# Residue replacements in a minibinder against a Pseudomonas DUF2750 protein

The target was a DUF2750 domain-containing protein from Pseudomonas.

Target sequence: MQHHPKKISNIVSLSKKERYEYFLRKVTDSMKLWGLFDAGWATLQAENSTIVPLWPEECFAKICATNEWSNLEPQHIDLQSFIDKWIPGLEGDNHLCLIFPTPSDQGMIITAHSLHHDLKRELSQYE

Starting minibinder sequence: NSYSQLLLANVPTGKRKGKLVPLRYLIEADEDGLKSLERAREKVRENVDPSDPEERRAAEETFASLDEIERRVREEIARQ

Here is the predicted structure of the unmutated complex.
Amino acid sequence: MQHHPKKISNIVSLSKKERYEYFLRKVTDSMKLWGLFDAGWATLQAENSTIVPLWPEECFAKICATNEWSNLEPQHIDLQSFIDKWIPGLEGDNHLCLIFPTPSDQGMIITAHSLHHDLKRELSQYE
Amino acid sequence: NSYSQLLLANVPTGKRKGKLVPLRYLIEADEDGLKSLERAREKVRENVDPSDPEERRAAEETFASLDEIERRVREEIARQ
């Protein structure tokens, strides 16, 4: 989805919690989410944990493709595939999710289990 | 019951000062993961200076690593 530059700036300026709530709404509405991709999906290491950065829309992932990640491009993941394949894999290996980081502010770090719970709750609002 | 797997691997496709560096990726254990590995091989071939012996040796080590990652992906596909 394309946004006016001012709207992008406003969304990026939201608090970590507000960006997490935005992520849940946009992902469940579009039925896809985004990572940074090249030969695979980019990860981070923090405190001996592997953390997977995820974004609600292509443009927000793109602005984070900097420095060592400058070769990476946004790539979407179908929400159903994320729930059915990624969540069990991330849980099984104890990998964490980093939701909606920006160039100036770290996103919400959350377990795959908790993210799955919140996605299911958000999805139930469309039933 | 592991019908969907993501493999963690270091793949030398990042850039720093014009050189390839390893990035830590999750790789899908399916046909898309195999396509990604082949793209990674293409990138290594495109970025190796054939006149530089050190780069050639690093590329051979990289190909060996990508071959091992591919073996793991194919094993996981066979389990699905």

All structures and outcomes below were computed rather than measured, and they remain plausible but unverified predictions.

## Round 1: Lys15 to Leu and Ser36 to Val

In the starting design, which was the first template, Lys15 on strand 1 grazed target Glu68, and Ser36 on helix 1 grazed target Phe37 and Ala39. The variant with leucine and valine at these positions was predicted to bind worse. It had no reliable pose, and the effects of the two replacements could not be separated.

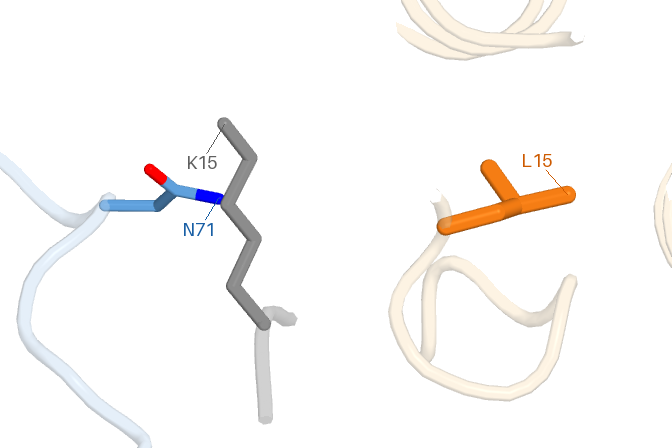
Lys15 to Leu near target Asn71, overlaid on the template's pose, with the old side chain gray, the new one orange and target residues blue. Each close-up shows one of several predicted models, with close polar atoms joined by dashes; the text follows the consensus of the predictions, so the two can differ.

## Round 2: Leu6 to Pro and Leu26 to Tyr

Binder Leu6, on strand 1, rested against target Trp86 and Leu90. Binder Leu26, on strand 2, contacted target Thr43 and Val52 and shared a backbone hydrogen bond with target Trp41. The computed verdict on the pair was greatly reduced binding, without a dependable pose. Proline may have disrupted its strand, and tyrosine may have crowded a site suited to leucine.

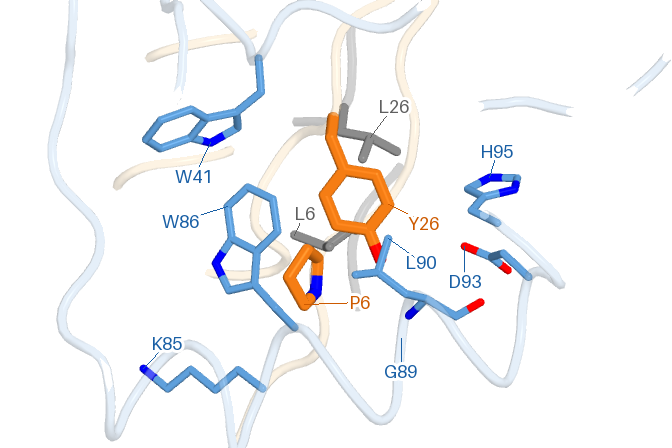
Leu26 to Tyr and Leu6 to Pro, with target Trp41, Trp86, Leu90 and His95.

## Round 3: Lys15 to Gln

Binder Lys15, marginally in contact with target Glu68, became glutamine. With this replacement alone, the binder was expected to grip the target more loosely than the template did. Its placement was uncertain, but both leucine and glutamine removed a positive charge, suggesting that attraction to the target's glutamate mattered.

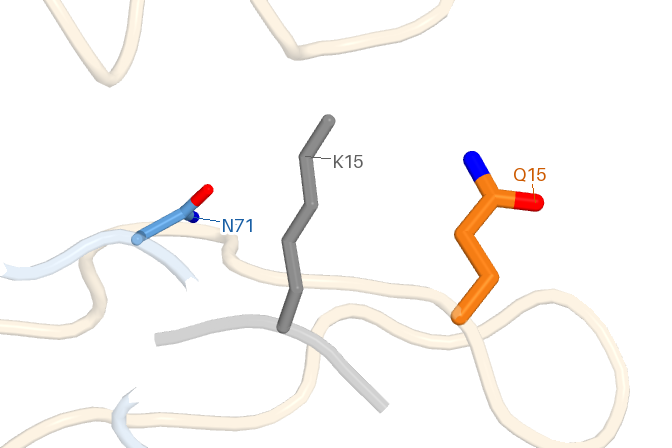
Lys15 to Gln, overlaid on the template's pose, with target Asn71.

## Round 4: Leu26 to Val and Ile27 to Thr

On strand 2, binder Leu26 lay against target Thr43 and Val52, while binder Ile27 only brushed target Ala39 and Gly40. Replacing them with valine and threonine pushed predicted binding downward and left the pose unresolved. Both side chains became smaller, so lost nonpolar packing was a possible cause.

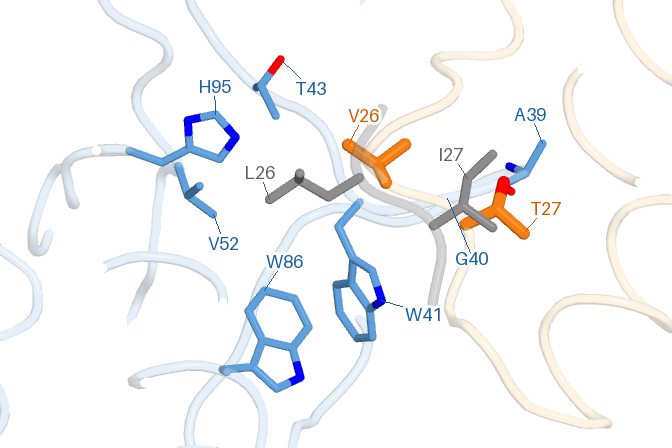
Leu26 to Val and Ile27 to Thr, overlaid on the template's pose, with target Ala39, Gly40, Trp41, Thr43 and Val52.

## Round 5: Thr13 to Leu and Asp32 to Leu

Binder Thr13, on strand 1, lightly touched target Asp38, Ala39 and Asn71, and binder Asp32, on helix 1, had no stable contact. When leucine was introduced at both positions, modelled binding was weakened. No trustworthy pose was available to explain the loss or assign it to either replacement.

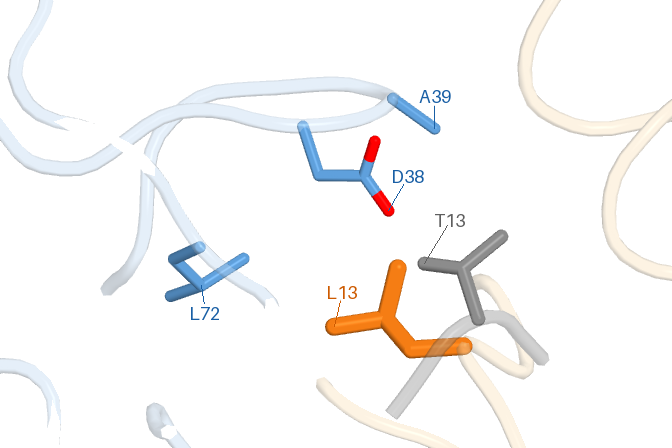
Thr13 to Leu, with target Asp38, Ala39 and Leu72.

## Round 6: Ser36 to Met

Binder Ser36, just within reach of target Phe37 and Ala39, became methionine. This variant was predicted to bind worse and could not be placed reliably. Together with the valine of round 1, it suggested that this helix position preferred a small or polar side chain.

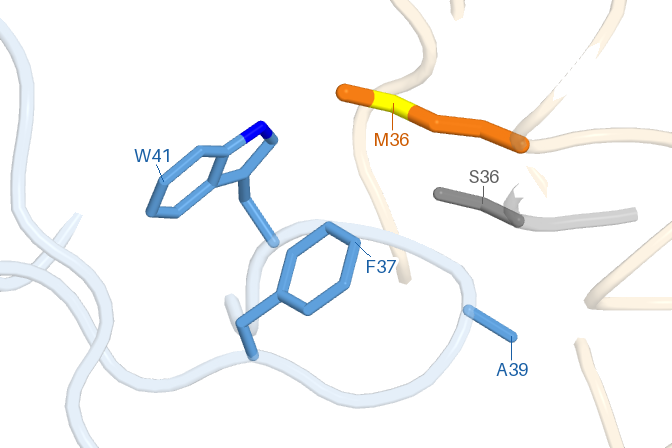
Ser36 to Met, with target Phe37, Ala39 and Trp41.

## Round 7: Tyr25 to Thr and Leu26 to Phe

Binder Tyr25, on strand 2, hydrogen-bonded to target Asp38 and covered the target loop from Ala39 to Ala42. Its neighbor Leu26 met target Thr43 and Val52. The computed verdict on replacing both was sharply reduced binding, with no credible pose. Threonine probably covered less of the loop, and phenylalanine may have been too bulky for the leucine's site.

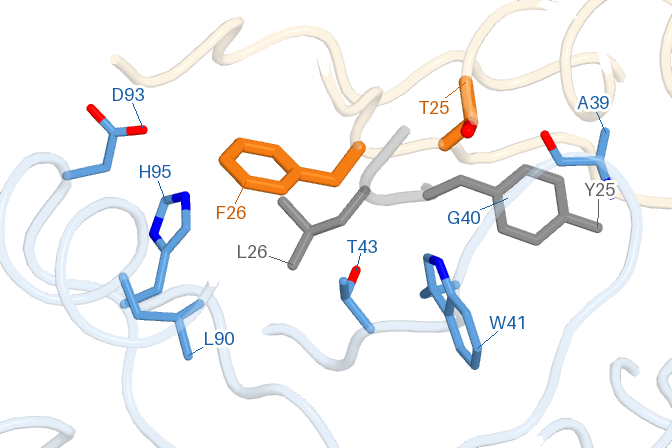
Tyr25 to Thr and Leu26 to Phe, overlaid on the template's pose, with target Ala39, Gly40, Trp41, Thr43 and Leu90.

## Round 8: Gln5 to Val

Binder Gln5, a loop residue without persistent target contact, became valine. The binder was then expected to grip the target more tightly than the starting design did, and it became the template. Val5 also lacked a steady partner in this model, so the contacts did not explain the gain.

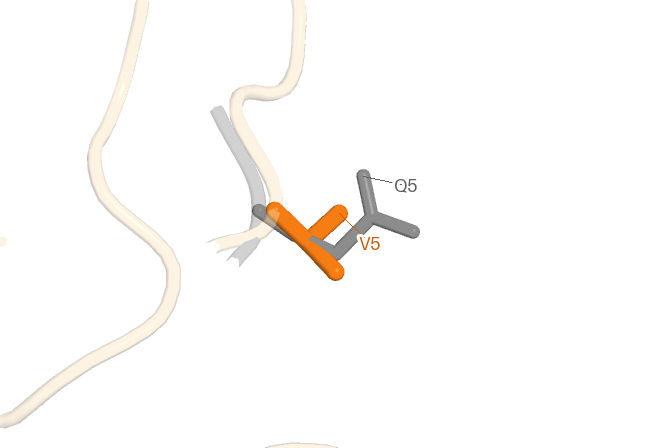
Gln5 to Val, with no target residue close enough to be drawn.

## Round 9: Thr13 to Val and Pro22 to Leu

Binder Thr13 skimmed target Asp38, Ala39 and Asn71, whereas binder Pro22, on strand 2, had no regular contact. Replacing both pushed predicted binding strongly upward, and the pair was carried forward. Val13 only grazed target Glu68 and Asn71, and Leu22 made no stable contact. The benefit may therefore have arisen within the binder, since valine favors strands and leucine restores a backbone NH that proline lacks. Neither replacement was tested alone.

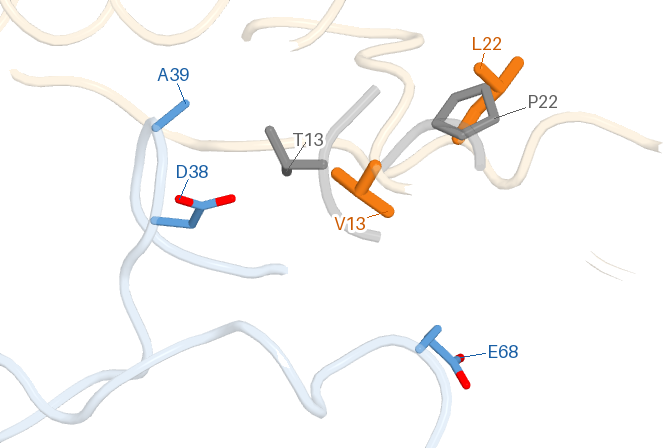
Thr13 to Val and Pro22 to Leu, with target Asp38, Ala39 and Glu68.

## Round 10: Asn10 to Leu and Tyr25 to Phe

Binder Asn10, on strand 1, had no lasting target contact. Binder Tyr25 hydrogen-bonded to target Asp38 and lay against target Ala39 to Ala42 and Leu72. When both replacements were introduced, modelled binding improved, and they joined the template. Phe25 kept the packing without the hydrogen bond, and Leu10 gained no steady contact. The hydroxyl thus appeared dispensable, although either replacement could have supplied the gain.

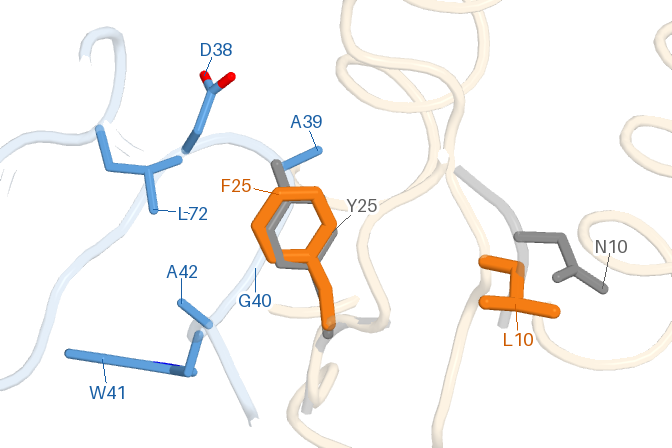
Tyr25 to Phe and Asn10 to Leu, with target Asp38 to Ala42 and Leu72.

## Round 11: Lys17 to Gly

Binder Lys17, in a loop and without a consistent target partner, became glycine. The variant was predicted to bind about as well as the template and was not adopted. Gly17 made no stable contact either, suggesting that this side chain contributed little.

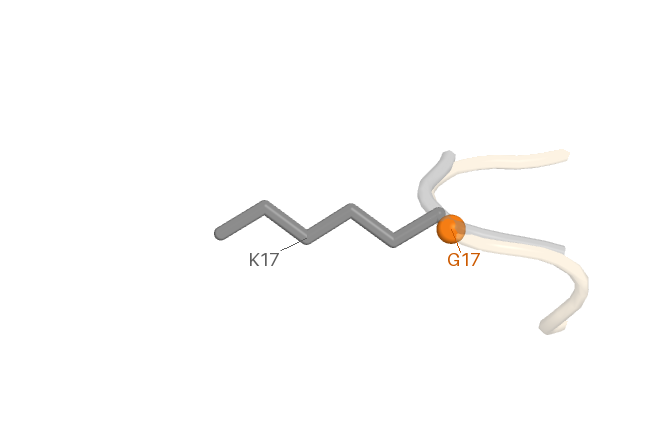
Lys17 to Gly, with no target residue near enough to be shown.

## Round 12: Arg39 to Gln

Binder Arg39, on helix 1, leaned against target Ala39. The computed verdict on glutamine here was reduced binding. Gln39 kept that contact, while binder Leu23 gained packing with target Leu72 and binder Leu8 lost contact with target Thr50. The decline may have reflected this shift or the removal of a positive charge near target Asp38.

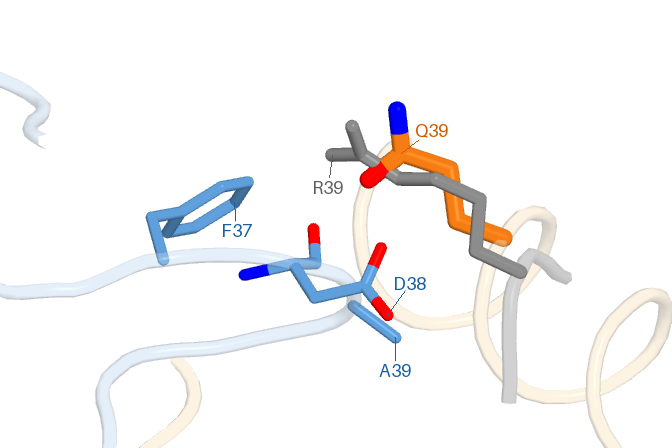
Binder Arg39 to Gln, with target Phe37, Asp38 and Ala39.

## Round 13: Leu6 to Met and Val13 to Lys

Binder Leu6 sat against target Trp86 and Leu90, and binder Val13 had no steady contact in this template. With methionine and lysine in their places, the binder was expected to grip far more loosely. Neither new residue held a target contact, and binder Leu8 lost target Thr50. Binder Arg24 gained packing with target Gln45, and binder Ser36 gained a hydrogen bond to the backbone of target Ala39. Lost packing against the target helix was a likely cause, though lysine may also have destabilized strand 1.

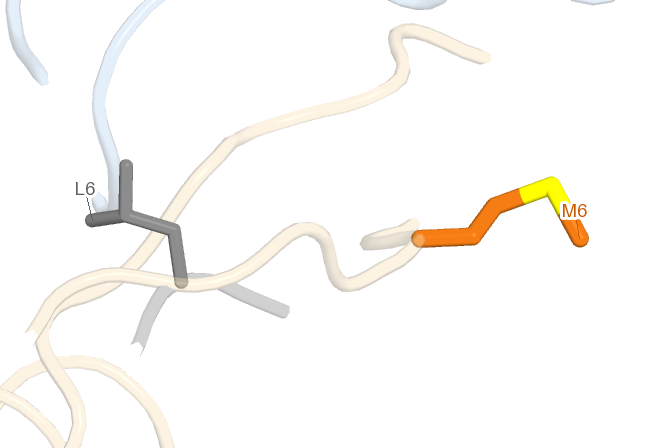
Leu6 to Met, with the template laid onto the new pose and no target residue close enough to be drawn.

## Round 14: Leu23 to Arg and Leu26 to Tyr

On strand 2, binder Leu23 contacted target Glu68 and Trp69, and binder Leu26 contacted target Thr43 and Val52. Arginine and tyrosine at these positions pushed predicted binding steeply downward, and no reliable pose emerged. Both put larger, more polar groups where leucine had fitted, so either could have disturbed the packing.

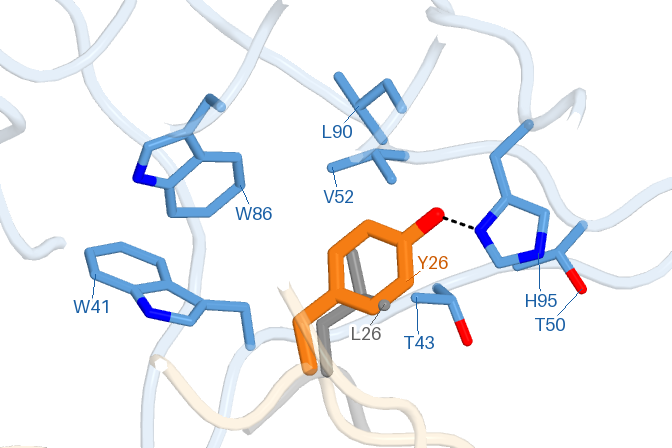
Leu26 to Tyr, with target Trp41, Thr43, Val52, Trp86 and Leu90.

## Round 15: Leu6 to Ala and Leu26 to Glu

Binder Leu6 engaged target Trp86 and Leu90, and binder Leu26 engaged target Thr43 and Val52. When alanine and glutamate were introduced, modelled binding was severely weakened and the pose became uncertain. Alanine was probably too short to reach the target helix, and glutamate would have brought a charge into largely nonpolar surroundings.

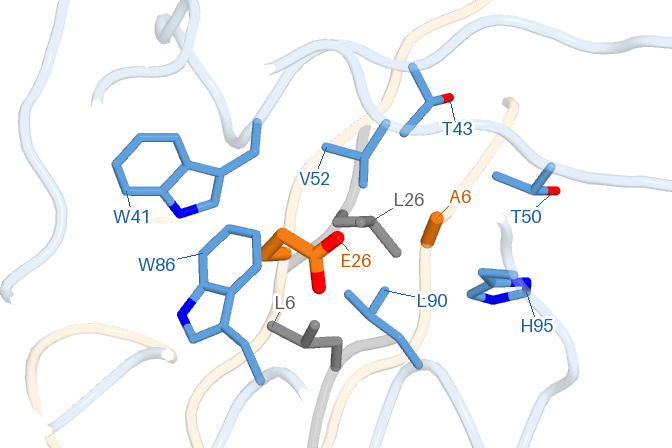
Leu26 to Glu and Leu6 to Ala, overlaid on the template's pose, with target Thr43, Val52, Trp86 and Leu90.

## Round 16: Leu26 to Val and Glu28 to Lys

Binder Leu26 nestled against target Thr43 and Val52, while Glu28, farther along the same strand, brushed target Trp41 and Trp86. The variant with valine and lysine was predicted to bind far worse and lacked a dependable pose. As in round 4, valine may have underfilled the site, but the charge reversal could also have contributed.

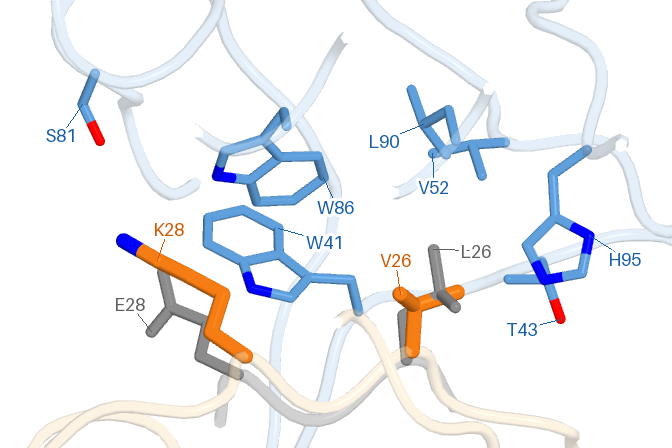
Leu26 to Val and Glu28 to Lys, with target Trp41, Thr43, Val52 and Trp86.

## Round 17: Val5 to Leu and Leu26 to Arg

In this template, binder Val5 rested on target Lys85, and binder Leu26 remained against target Thr43 and Val52. Once both were replaced, the binder was expected to hold the target much more loosely. It could not be positioned with confidence. Burying arginine's charge was a plausible penalty, although the effect of Leu5 was not isolated.

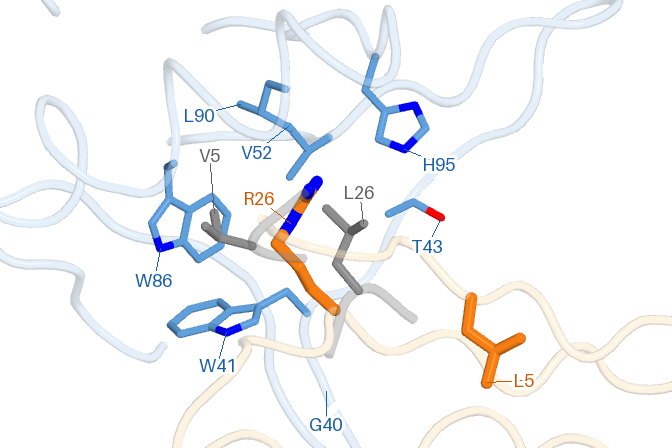
Leu26 to Arg and Val5 to Leu, overlaid on the template's pose, with target Trp41, Thr43, Val52 and Trp86.

## The final design and the target's preferences

The best design was the template from round 10, carrying Gln5 to Val, Asn10 to Leu, Thr13 to Val, Pro22 to Leu and Tyr25 to Phe. It was predicted to bind far better than the starting design, with a confidently modelled interface.

Final sequence: NSYSVLLLALVPVGKRKGKLVLLRFLIEADEDGLKSLERAREKVRENVDPSDPEERRAAEETFASLDEIERRVREEIARQ

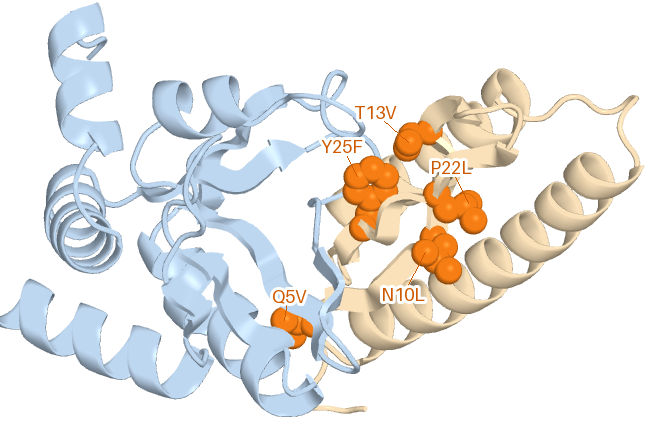
The final complex, with the target pale blue, the binder pale orange and side chains that differ from the start as orange spheres.

The predictions favored an interface centered on binder strand 2, where Arg24 and Leu26 formed backbone hydrogen bonds with target Thr43 and Trp41, and Arg24 also hydrogen-bonded to target Gln45. An aromatic ring at binder position 25 covered target Ala39 to Ala42 and Leu72 without needing a hydroxyl. Leucines suited binder position 26, against target Thr43 and Val52, and position 6, against target Trp86 and Leu90. Binder Val5, Leu8 and Leu23 extended the packing, and binder Lys43 formed a salt bridge with target Asp38.

Around this core, the predictions favored positive charges at binder positions 15 and 39, a small serine at 36, and the strand-compatible pair Val13 and Leu22. They disfavored every variant that replaced binder Leu6 or Leu26, whether with a smaller, larger or charged residue, although each of those variants carried a second replacement.